Side-chain choices in a minibinder for a Roadblock/LAMTOR2 protein

The target is a Roadblock/LAMTOR2 domain-containing protein from Burkholderiales.

Target sequence: MHIENHIKIAAEAVIEKLMADVKGIKAVVISTEDGFEVAARVENTAQVARLSAMASSLAALSAVAGEESQLGNCDNVTIGAANGHLIMLQARHHKVGLIVSVITGKDVIIGQALYFAKLAAKTLQQA

Starting binder sequence: SDKKKAVDVSKYHVEILQAIVKLVENAKADDGERQAYVLRELRKAIKRIKAIIKEIEDTPDIDEDEAESLFKEASRILRAVIKLALR

In silico complex, binder last:
């Protein structure tokens, strides 16, 4: 997989900033739409492949759901669960489709996490 | 290595599709012919992605561009069959 170096540097920088801006993030993975890792901050390296694969599947599912509901392009998906949140955002860079996947604890304010994750995705899209 | 990462991701693609198969098998189908079609396509996708994984694992000197092409094919198959299953 050939990912341009400036995209990898931008991905690592947005992860660091996102982790600093939102307390309670447990994992961040930035991957291509094909599921290839670009950058990650995780406790267990097995999480990277699993989240990257899941992001590809969830992006496909949500795209259909958005189209069938006449909402247009899907920009993000959020999943609220008993022990935390999964936030997944598309960052449509002109050279490569990227996905930002964030796992948070249950005590994180989802709107705040989503706001900062959207900033991260926008930065990646413009890198 | 990039090849190992691609294989690991593709193995998770198979697991995701296997879970979708179980969901479709257990659902009440209003259209049994549609359900059977979806199951056939899901199983076909699983078989092809497994073959891709095996080709990469069994070819230690595989060209990096060829491995990348196979990985992208597996990802396209996954996305296409998920979209088909939702129709």
């Amino acid at each position: 997989m050939h990912i341009e170096n400036h995209i990898k540097i931008a991905a690592e920088a947005v992860i660091e900033k996102l982790m600093a801006d939102v307390k309670g993030i447990k994992a961040v993975v930035i991957s291509t739409e094909d599921g290839f890792e670009v950058a990650a901050r995780v406790e267990n390296t097995a999480q990277v492949a699993r989240l990257s694969a899941m992001a590809s599947s969830l992006a496909a599912l949500s795209a259909v759901a958005g189209e069938e509901s006449q909402l247009g392009n899907c920009d993000n998906v959020t999943i609220g669960a008993a022990n935390g949140h999964l936030i997944m955002l598309q960052a449509r860079h002109h050279k490569v489709g990227l996905i930002v996947s964030v796992i948070t604890g249950k005590d994180v304010i989802i709107g705040q996490a989503l706001y900062f994750a959207k900033l991260a995705a926008k930065t990646l899209q413009q890198a | 290595s990039d090849k190992k990462k691609a294989v690991d991701v593709s193995k998770y693609h198979v697991e995701i599709l296997q879970a979708i198969v179980k969901l479709v098998e257990n659902a009440k189908a209003d259209d049994g012919e549609r359900q059977a079609y979806v199951l056939r396509e899901l199983r076909k996708a699983i078989k092809r992605i497994k073959a891709i994984i095996k080709e990469i694992e069994d070819t230690p000197d595989i060209d990096e561009d060829e491995a990348e092409s196979l990985f992208k094919e597996a990802s396209r198959i996954l996305r296409a069959v998920i979209k088909l299953a939702l129709r």

All structures and effects described here are computed, and none has been confirmed by experiment.

Design 1. If we give the starting binder phenylalanine in place of His13, tyrosine in place of Arg79 and tyrosine in place of Leu86, do we lose affinity?

Prediction: Yes, modelled affinity falls sharply. In the starting binder, His13 on helix 1 rests against target Ala53. On helix 3, Leu86 covers target Leu61 and Val64, while Arg79 forms a salt bridge with target Asp34, hydrogen-bonds to the Glu33 backbone and touches Ala60. The mutant cannot be placed reliably on the target. Losing the salt bridge may matter, but no single mutation can be blamed. The starting binder remains the incumbent, the best design so far.

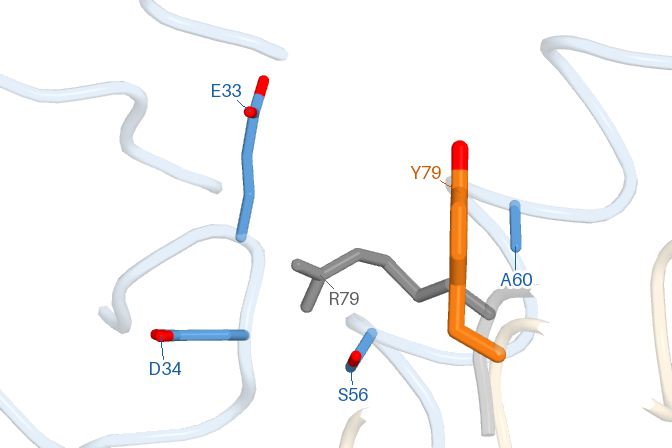
Tyrosine in place of Arg79 near target Glu33, Asp34 and Ala60, with the old side chain gray, the new one orange and target residues blue. Each close-up shows one of several predicted models, with close polar atoms joined by dashes; the text counts only contacts that most of the models share.

Design 2. Does asparagine in place of Val9 do anything to binding at all?

Prediction: Yes, it greatly weakens predicted binding. Val9, on helix 1, fits against target Gly35, Ala49 and Ala53. The mutant has no dependable modelled position, but these small residues have no polar side chains, so asparagine would probably shed water with little compensation. Valine stays.

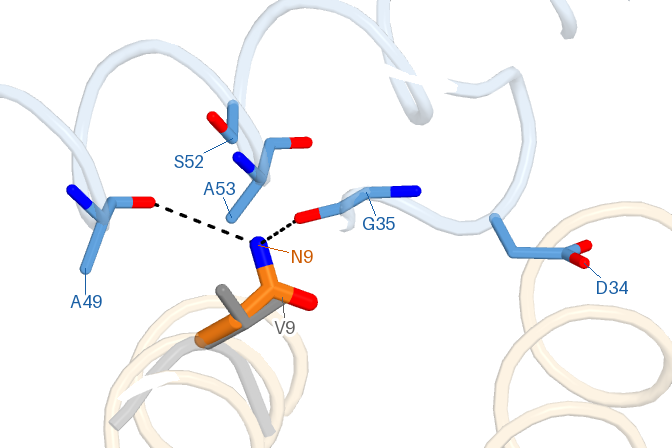
Asparagine in place of Val9, beside target Gly35, Ala49 and Ala53.

Design 3. With arginine in place of Ile82, does the binder gain or lose affinity compared with the incumbent?

Prediction: It is expected to lose a great deal. Ile82, on helix 3, lies across target Ser57, Ala60 and Leu61. Where arginine would sit is uncertain, though a long, charged side chain seems poorly matched to this mostly nonpolar patch. Isoleucine is retained.

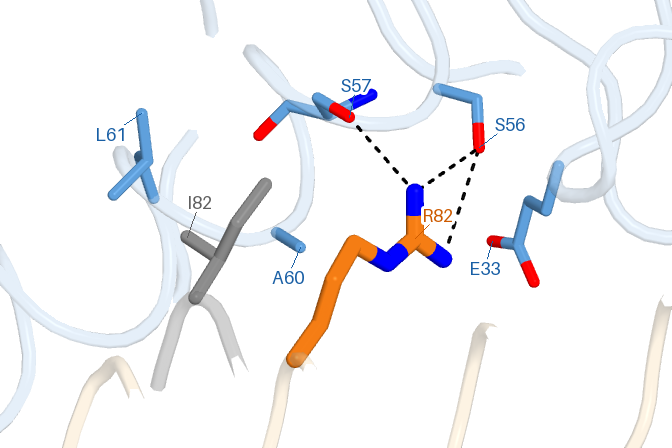
Arginine in place of Ile82, with target Ser57, Ala60 and Leu61.

Design 4. If we put lysine in place of Asp2, glutamine in place of Asp65 and histidine in place of Ser75, do we lose affinity?

Prediction: Yes, computed affinity drops steeply, and the incumbent stands. Binder Asp2 touches target Phe36, Asp65 has no lasting partner, and Ser75 nestles against target Asp34, hydrogen-bonding to its backbone. Histidine may be too bulky for that close approach, but the mutant's placement is unresolved and the three effects cannot be separated.

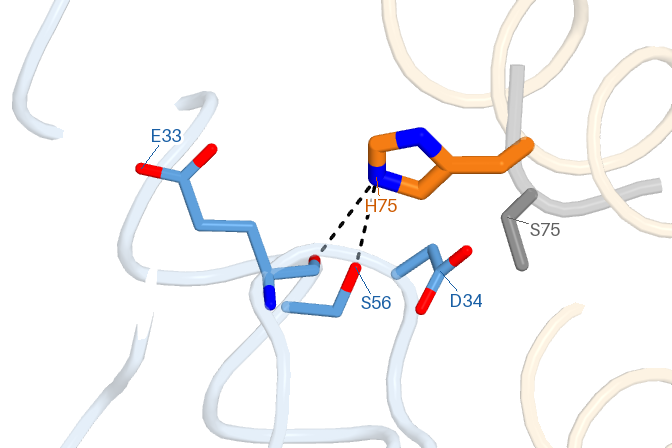
Histidine in place of Ser75, near target Glu33, Asp34 and Ser56.

Design 5. Does isoleucine in place of Lys72 do anything to binding?

Prediction: Not really, it is modelled as neutral. Lys72, on helix 3, only grazes target Asp34, whereas isoleucine settles against it. A hydrocarbon side chain probably has little to gain beside a charged carboxylate. The mutation is not carried forward.

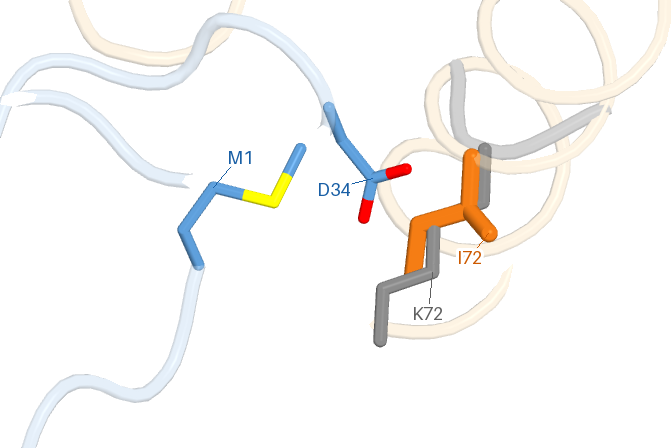
Isoleucine in place of Lys72, with target Met1 and Asp34.

Design 6. Is affinity gained or lost with phenylalanine in place of Lys5, tryptophan in place of Glu68 and phenylalanine in place of Leu86?

Prediction: Modelled affinity is lost, so the incumbent stays. Binder Lys5 forms a salt bridge with target Glu37, Glu68 leans on target Met1, and Leu86 meets target Leu61 and Val64. No trustworthy arrangement emerges for the mutant. Phenylalanine cannot replace the lysine's charge, which is one possible cause among the three changes.

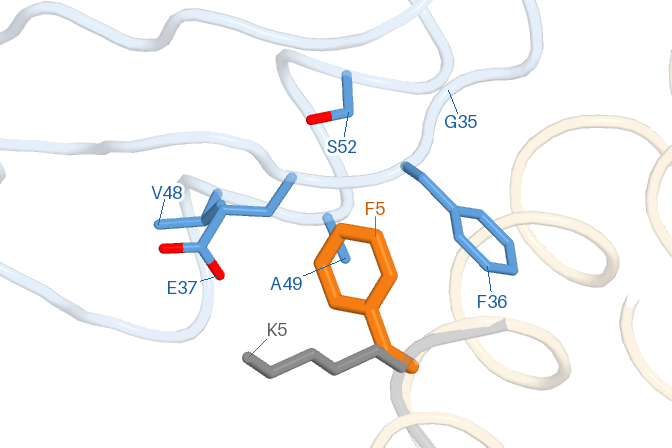
Phenylalanine in place of Lys5, near target Gly35, Phe36 and Glu37.

Design 7. If we put phenylalanine in place of His13 on its own, do we lose affinity?

Prediction: No, we see a large predicted gain. Phenylalanine rests on target Ala53 as histidine did, and its nonpolar ring plausibly suits the alanine methyl group better. The gain comes even though binder Arg79 loses its hydrogen bond to the target's Glu33 backbone. This suggests that the trouble in design 1 lay with one or both tyrosines. The Phe13 design becomes the incumbent.

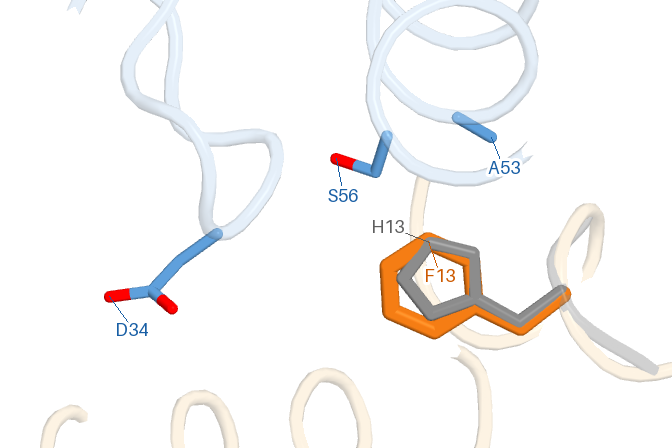
Phenylalanine in place of His13, with target Asp34, Ala53 and Ser56.

Design 8. Does asparagine in place of Leu78 affect binding at all?

Prediction: Yes, it strengthens computed binding. Leu78, on helix 3, simply lies against target Ser57, while asparagine hydrogen-bonds to it, apparently giving the hydroxyl a better partner. Other contacts appear too: binder Tyr12 with target Ala53, Phe13 with target Ser56, and Leu86 with target Ala65. Asn78 joins Phe13 in the incumbent.

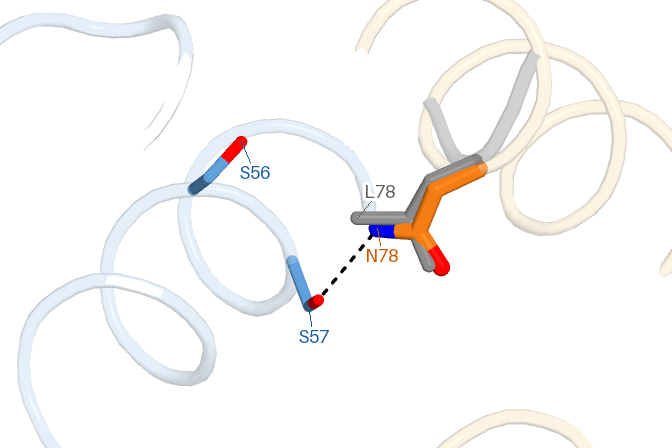
Asparagine in place of Leu78, beside target Ser56 and Ser57.

Design 9. Does a binder with arginine in place of Ser75 gain or lose affinity relative to the incumbent?

Prediction: It is expected to lose heavily. In the incumbent, Ser75 hydrogen-bonds to both the backbone and the side chain of target Asp34. Arginine might seem a natural partner for aspartate, yet the mutant finds no convincing fit. Lack of room is a likely reason and would also suit the histidine result in design 4. Serine stays.

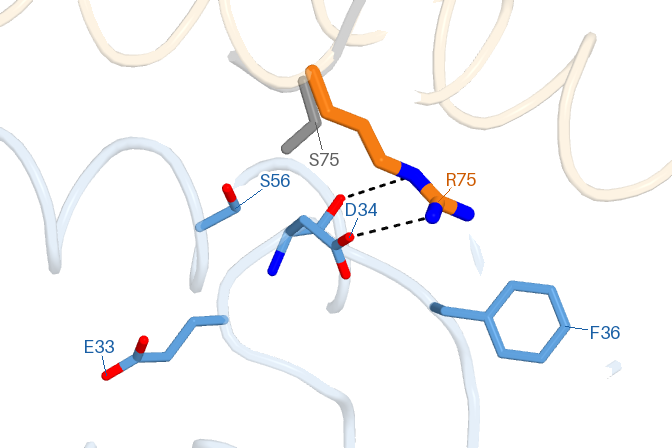
Arginine in place of Ser75, near target Glu33, Asp34 and Phe36.

Design 10. If we put threonine in place of Tyr12, do we lose affinity?

Prediction: Yes, predicted affinity falls. From helix 1, tyrosine spans target Ala49, Arg50 and Ala53, but threonine reaches only Ala53. Binder Ile16 also slips off target Ala53 and Ser57, and Leu86 off target Ala65. The broad ring seems to help seat its neighbours, and it is kept.

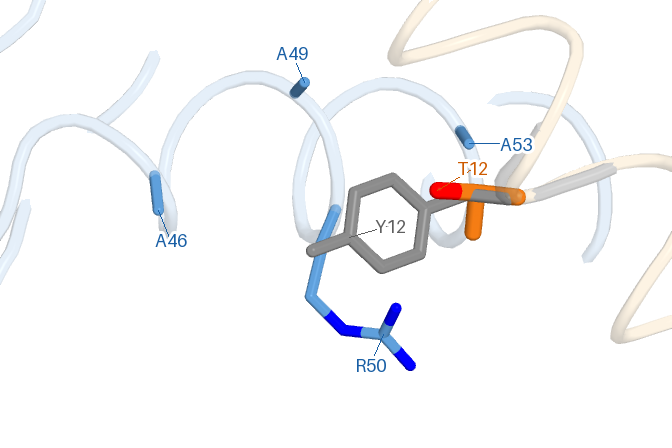
Threonine in place of Tyr12, with target Ala49, Arg50 and Ala53.

Design 11. Does alanine in place of Asp2 make any difference to binding?

Prediction: Yes, it weakens modelled binding. At the start of helix 1, the incumbent's Asp2 touches target Phe36 and hydrogen-bonds to the backbone of target Met1. Alanine keeps the first contact but loses the bond, which may have steadied this end of the interface. Binder Phe71 also parts from target Met1, and Arg87 from target Val64. Aspartate remains.

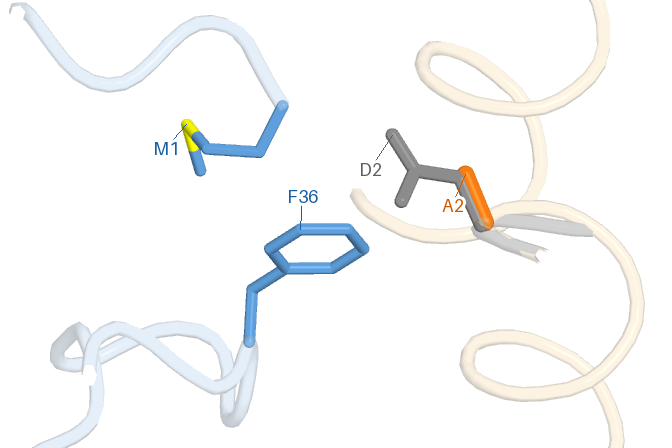
Alanine in place of Asp2, beside target Met1 and Phe36.

Design 12. With tryptophan in place of Phe71, is affinity gained or lost?

Prediction: A large loss is computed. Phe71, on helix 3, nests among the target's loop residues Met1, Asp34, Gly35 and Phe36. Tryptophan keeps most of that packing and hydrogen-bonds to the Asp34 backbone. However, binder Ser75 loses its own bond to that backbone, and binder Asp2 and Lys5 come away from target Phe36. The larger ring appears to displace its neighbours and is not adopted.

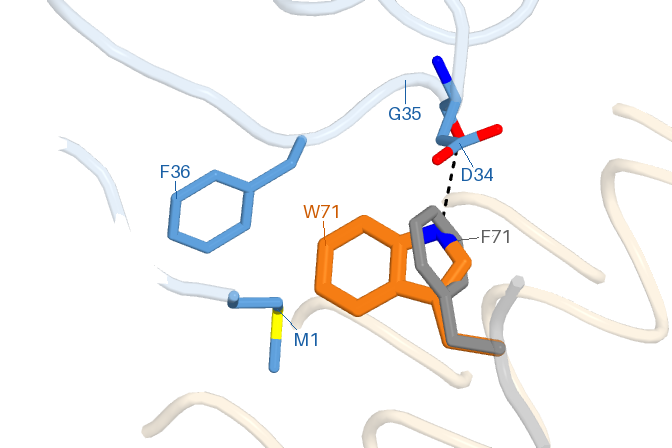
Tryptophan in place of Phe71, among target Met1, Asp34, Gly35 and Phe36.

Design 13. If we instead put valine in place of Phe71, do we lose affinity?

Prediction: Yes, expected affinity again falls a long way. Valine reaches only target Phe36, from which binder Asp2 and Lys5 separate. Binder Lys72 gains contact with target Met1 and Phe36 without making up the loss. With larger and smaller replacements both faring poorly, phenylalanine seems well sized for this site, and it stays.

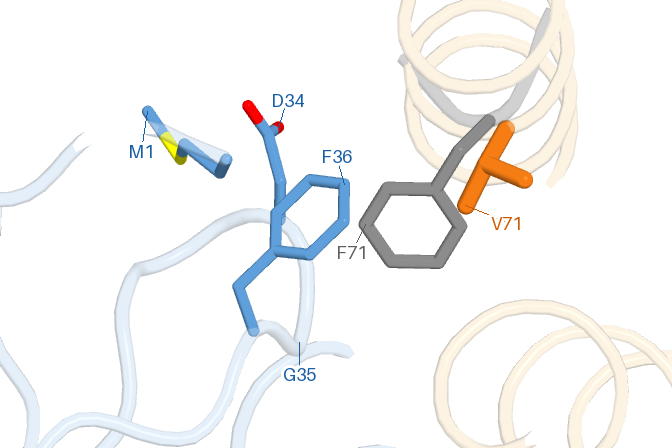
Valine in place of Phe71, among target Met1, Asp34, Gly35 and Phe36.

Design 14. Does binding change with asparagine in place of Tyr12, valine in place of Ile16 and valine in place of Ile82?

Prediction: Yes, predicted binding weakens. Asn12 keeps target Arg50 but gives up Ala49 and Ala53. Val16 makes no persistent contact, whereas isoleucine reached target Ala53, Met54 and Ser57. Val82 holds target Leu61 but loses Ser57 and Ala60. Thinner coverage of the target helix probably explains the result, though each mutation's share is unknown. None is kept.

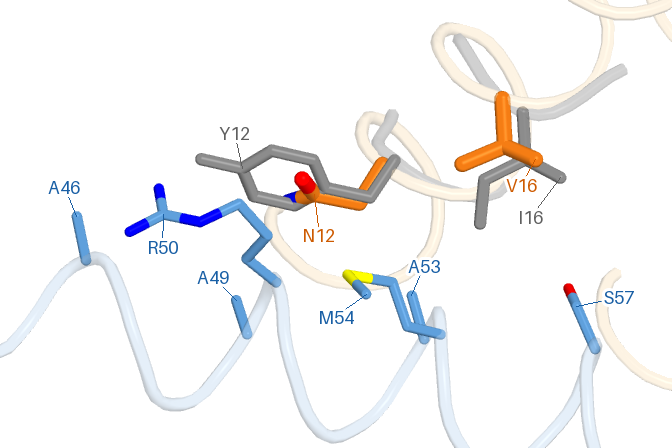
Asparagine in place of Tyr12 and valine in place of Ile16, with target Ala49, Arg50, Ala53, Met54 and Ser57.

Design 15. Does isoleucine in place of Glu68 raise or lower affinity compared with the incumbent?

Prediction: Neither; modelled affinity is about the same. Glu68, on helix 3, contacts target Met1. Isoleucine touches both Met1 and Phe36 of the target, but binder Phe71 loses Met1, so the changes may cancel. The incumbent keeps glutamate.

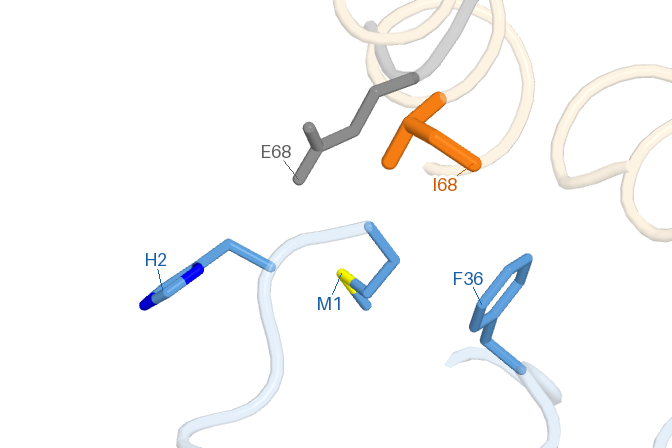
Isoleucine in place of Glu68, near target Met1, His2 and Phe36.

Design 16. If we put valine in place of Lys83, do we lose affinity?

Prediction: No, computed affinity is essentially kept. Lysine, on helix 3, lies along target Ala60 and Val64, while valine reaches only Val64. Binder Tyr12 also loses target Ala53, and Leu86 loses target Ala65. The contacts do not explain why this costs so little. With no gain, Lys83 stays.

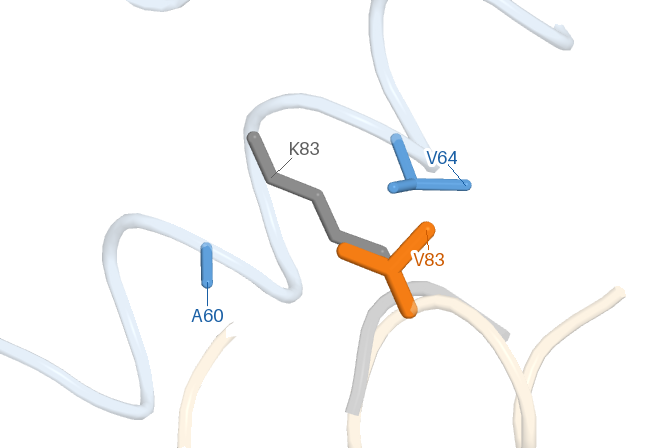
Valine in place of Lys83, beside target Ala60 and Val64.

Design 17. Do aspartate in place of Ile62, leucine in place of Ala67 and phenylalanine in place of Leu86 together do anything to binding?

Prediction: Yes, they strengthen predicted binding. Binder position 62, in a loop, has no stable target contact before or after, and position 67, on helix 3, only brushes target Met1 either way. Phe86 rests on target Leu61 alone, where leucine also reached Val64 and Ala65. These contacts offer no clear explanation, and no one mutation can take the credit. All three are carried forward.

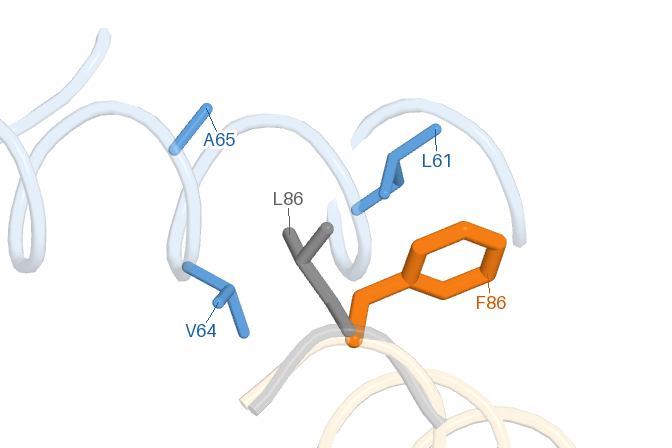
Phenylalanine in place of Leu86, with target Leu61, Val64 and Ala65.

Design 17 is the best overall. It differs from the start by Phe13, Asp62, Leu67, Asn78 and Phe86, has a confidently modelled interface, and is predicted to bind far better than the starting binder.

Final binder sequence: SDKKKAVDVSKYFVEILQAIVKLVENAKADDGERQAYVLRELRKAIKRIKAIIKEIEDTPDDDEDELESLFKEASRINRAVIKLAFR

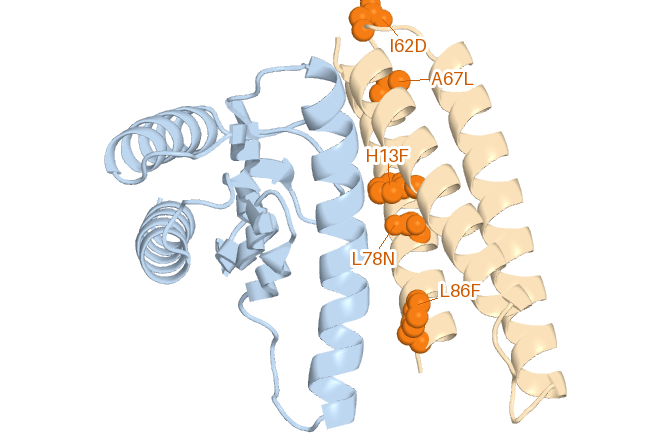
The whole final complex, with the target pale blue, the binder pale orange and the side chains that differ from the start as orange spheres.

For this target, the predictions favor a binder whose helices 1 and 3 cover the target helix from Ala49 to Val64 with mostly nonpolar side chains. On the binder, that means a compact valine at 9, a broad aromatic ring at 12, phenylalanine over histidine at 13, and isoleucine at 82. Isoleucine at 16 and phenylalanine at 86 have support only from combined mutations. Position 78 is the exception, where asparagine can hydrogen-bond to target Ser57.

At the target's loops, the predictions favor close fit and specific polar partners: binder Phe71 against target Met1 and Asp34 to Phe36, a small Ser75 bonded to target Asp34, and Asp2 bonded to the target's Met1 backbone. The salt bridges from binder Lys5 to target Glu37 and from binder Arg79 to target Asp34 look worth keeping, though neither residue is changed alone. Binder positions 68, 72 and 83 accept the branched nonpolar residues tried, without benefit. The changes to avoid are a polar residue at 9, a charge at 82, bulk at 75, a shorter side chain at 2 or 12, and a larger or much smaller one at 71.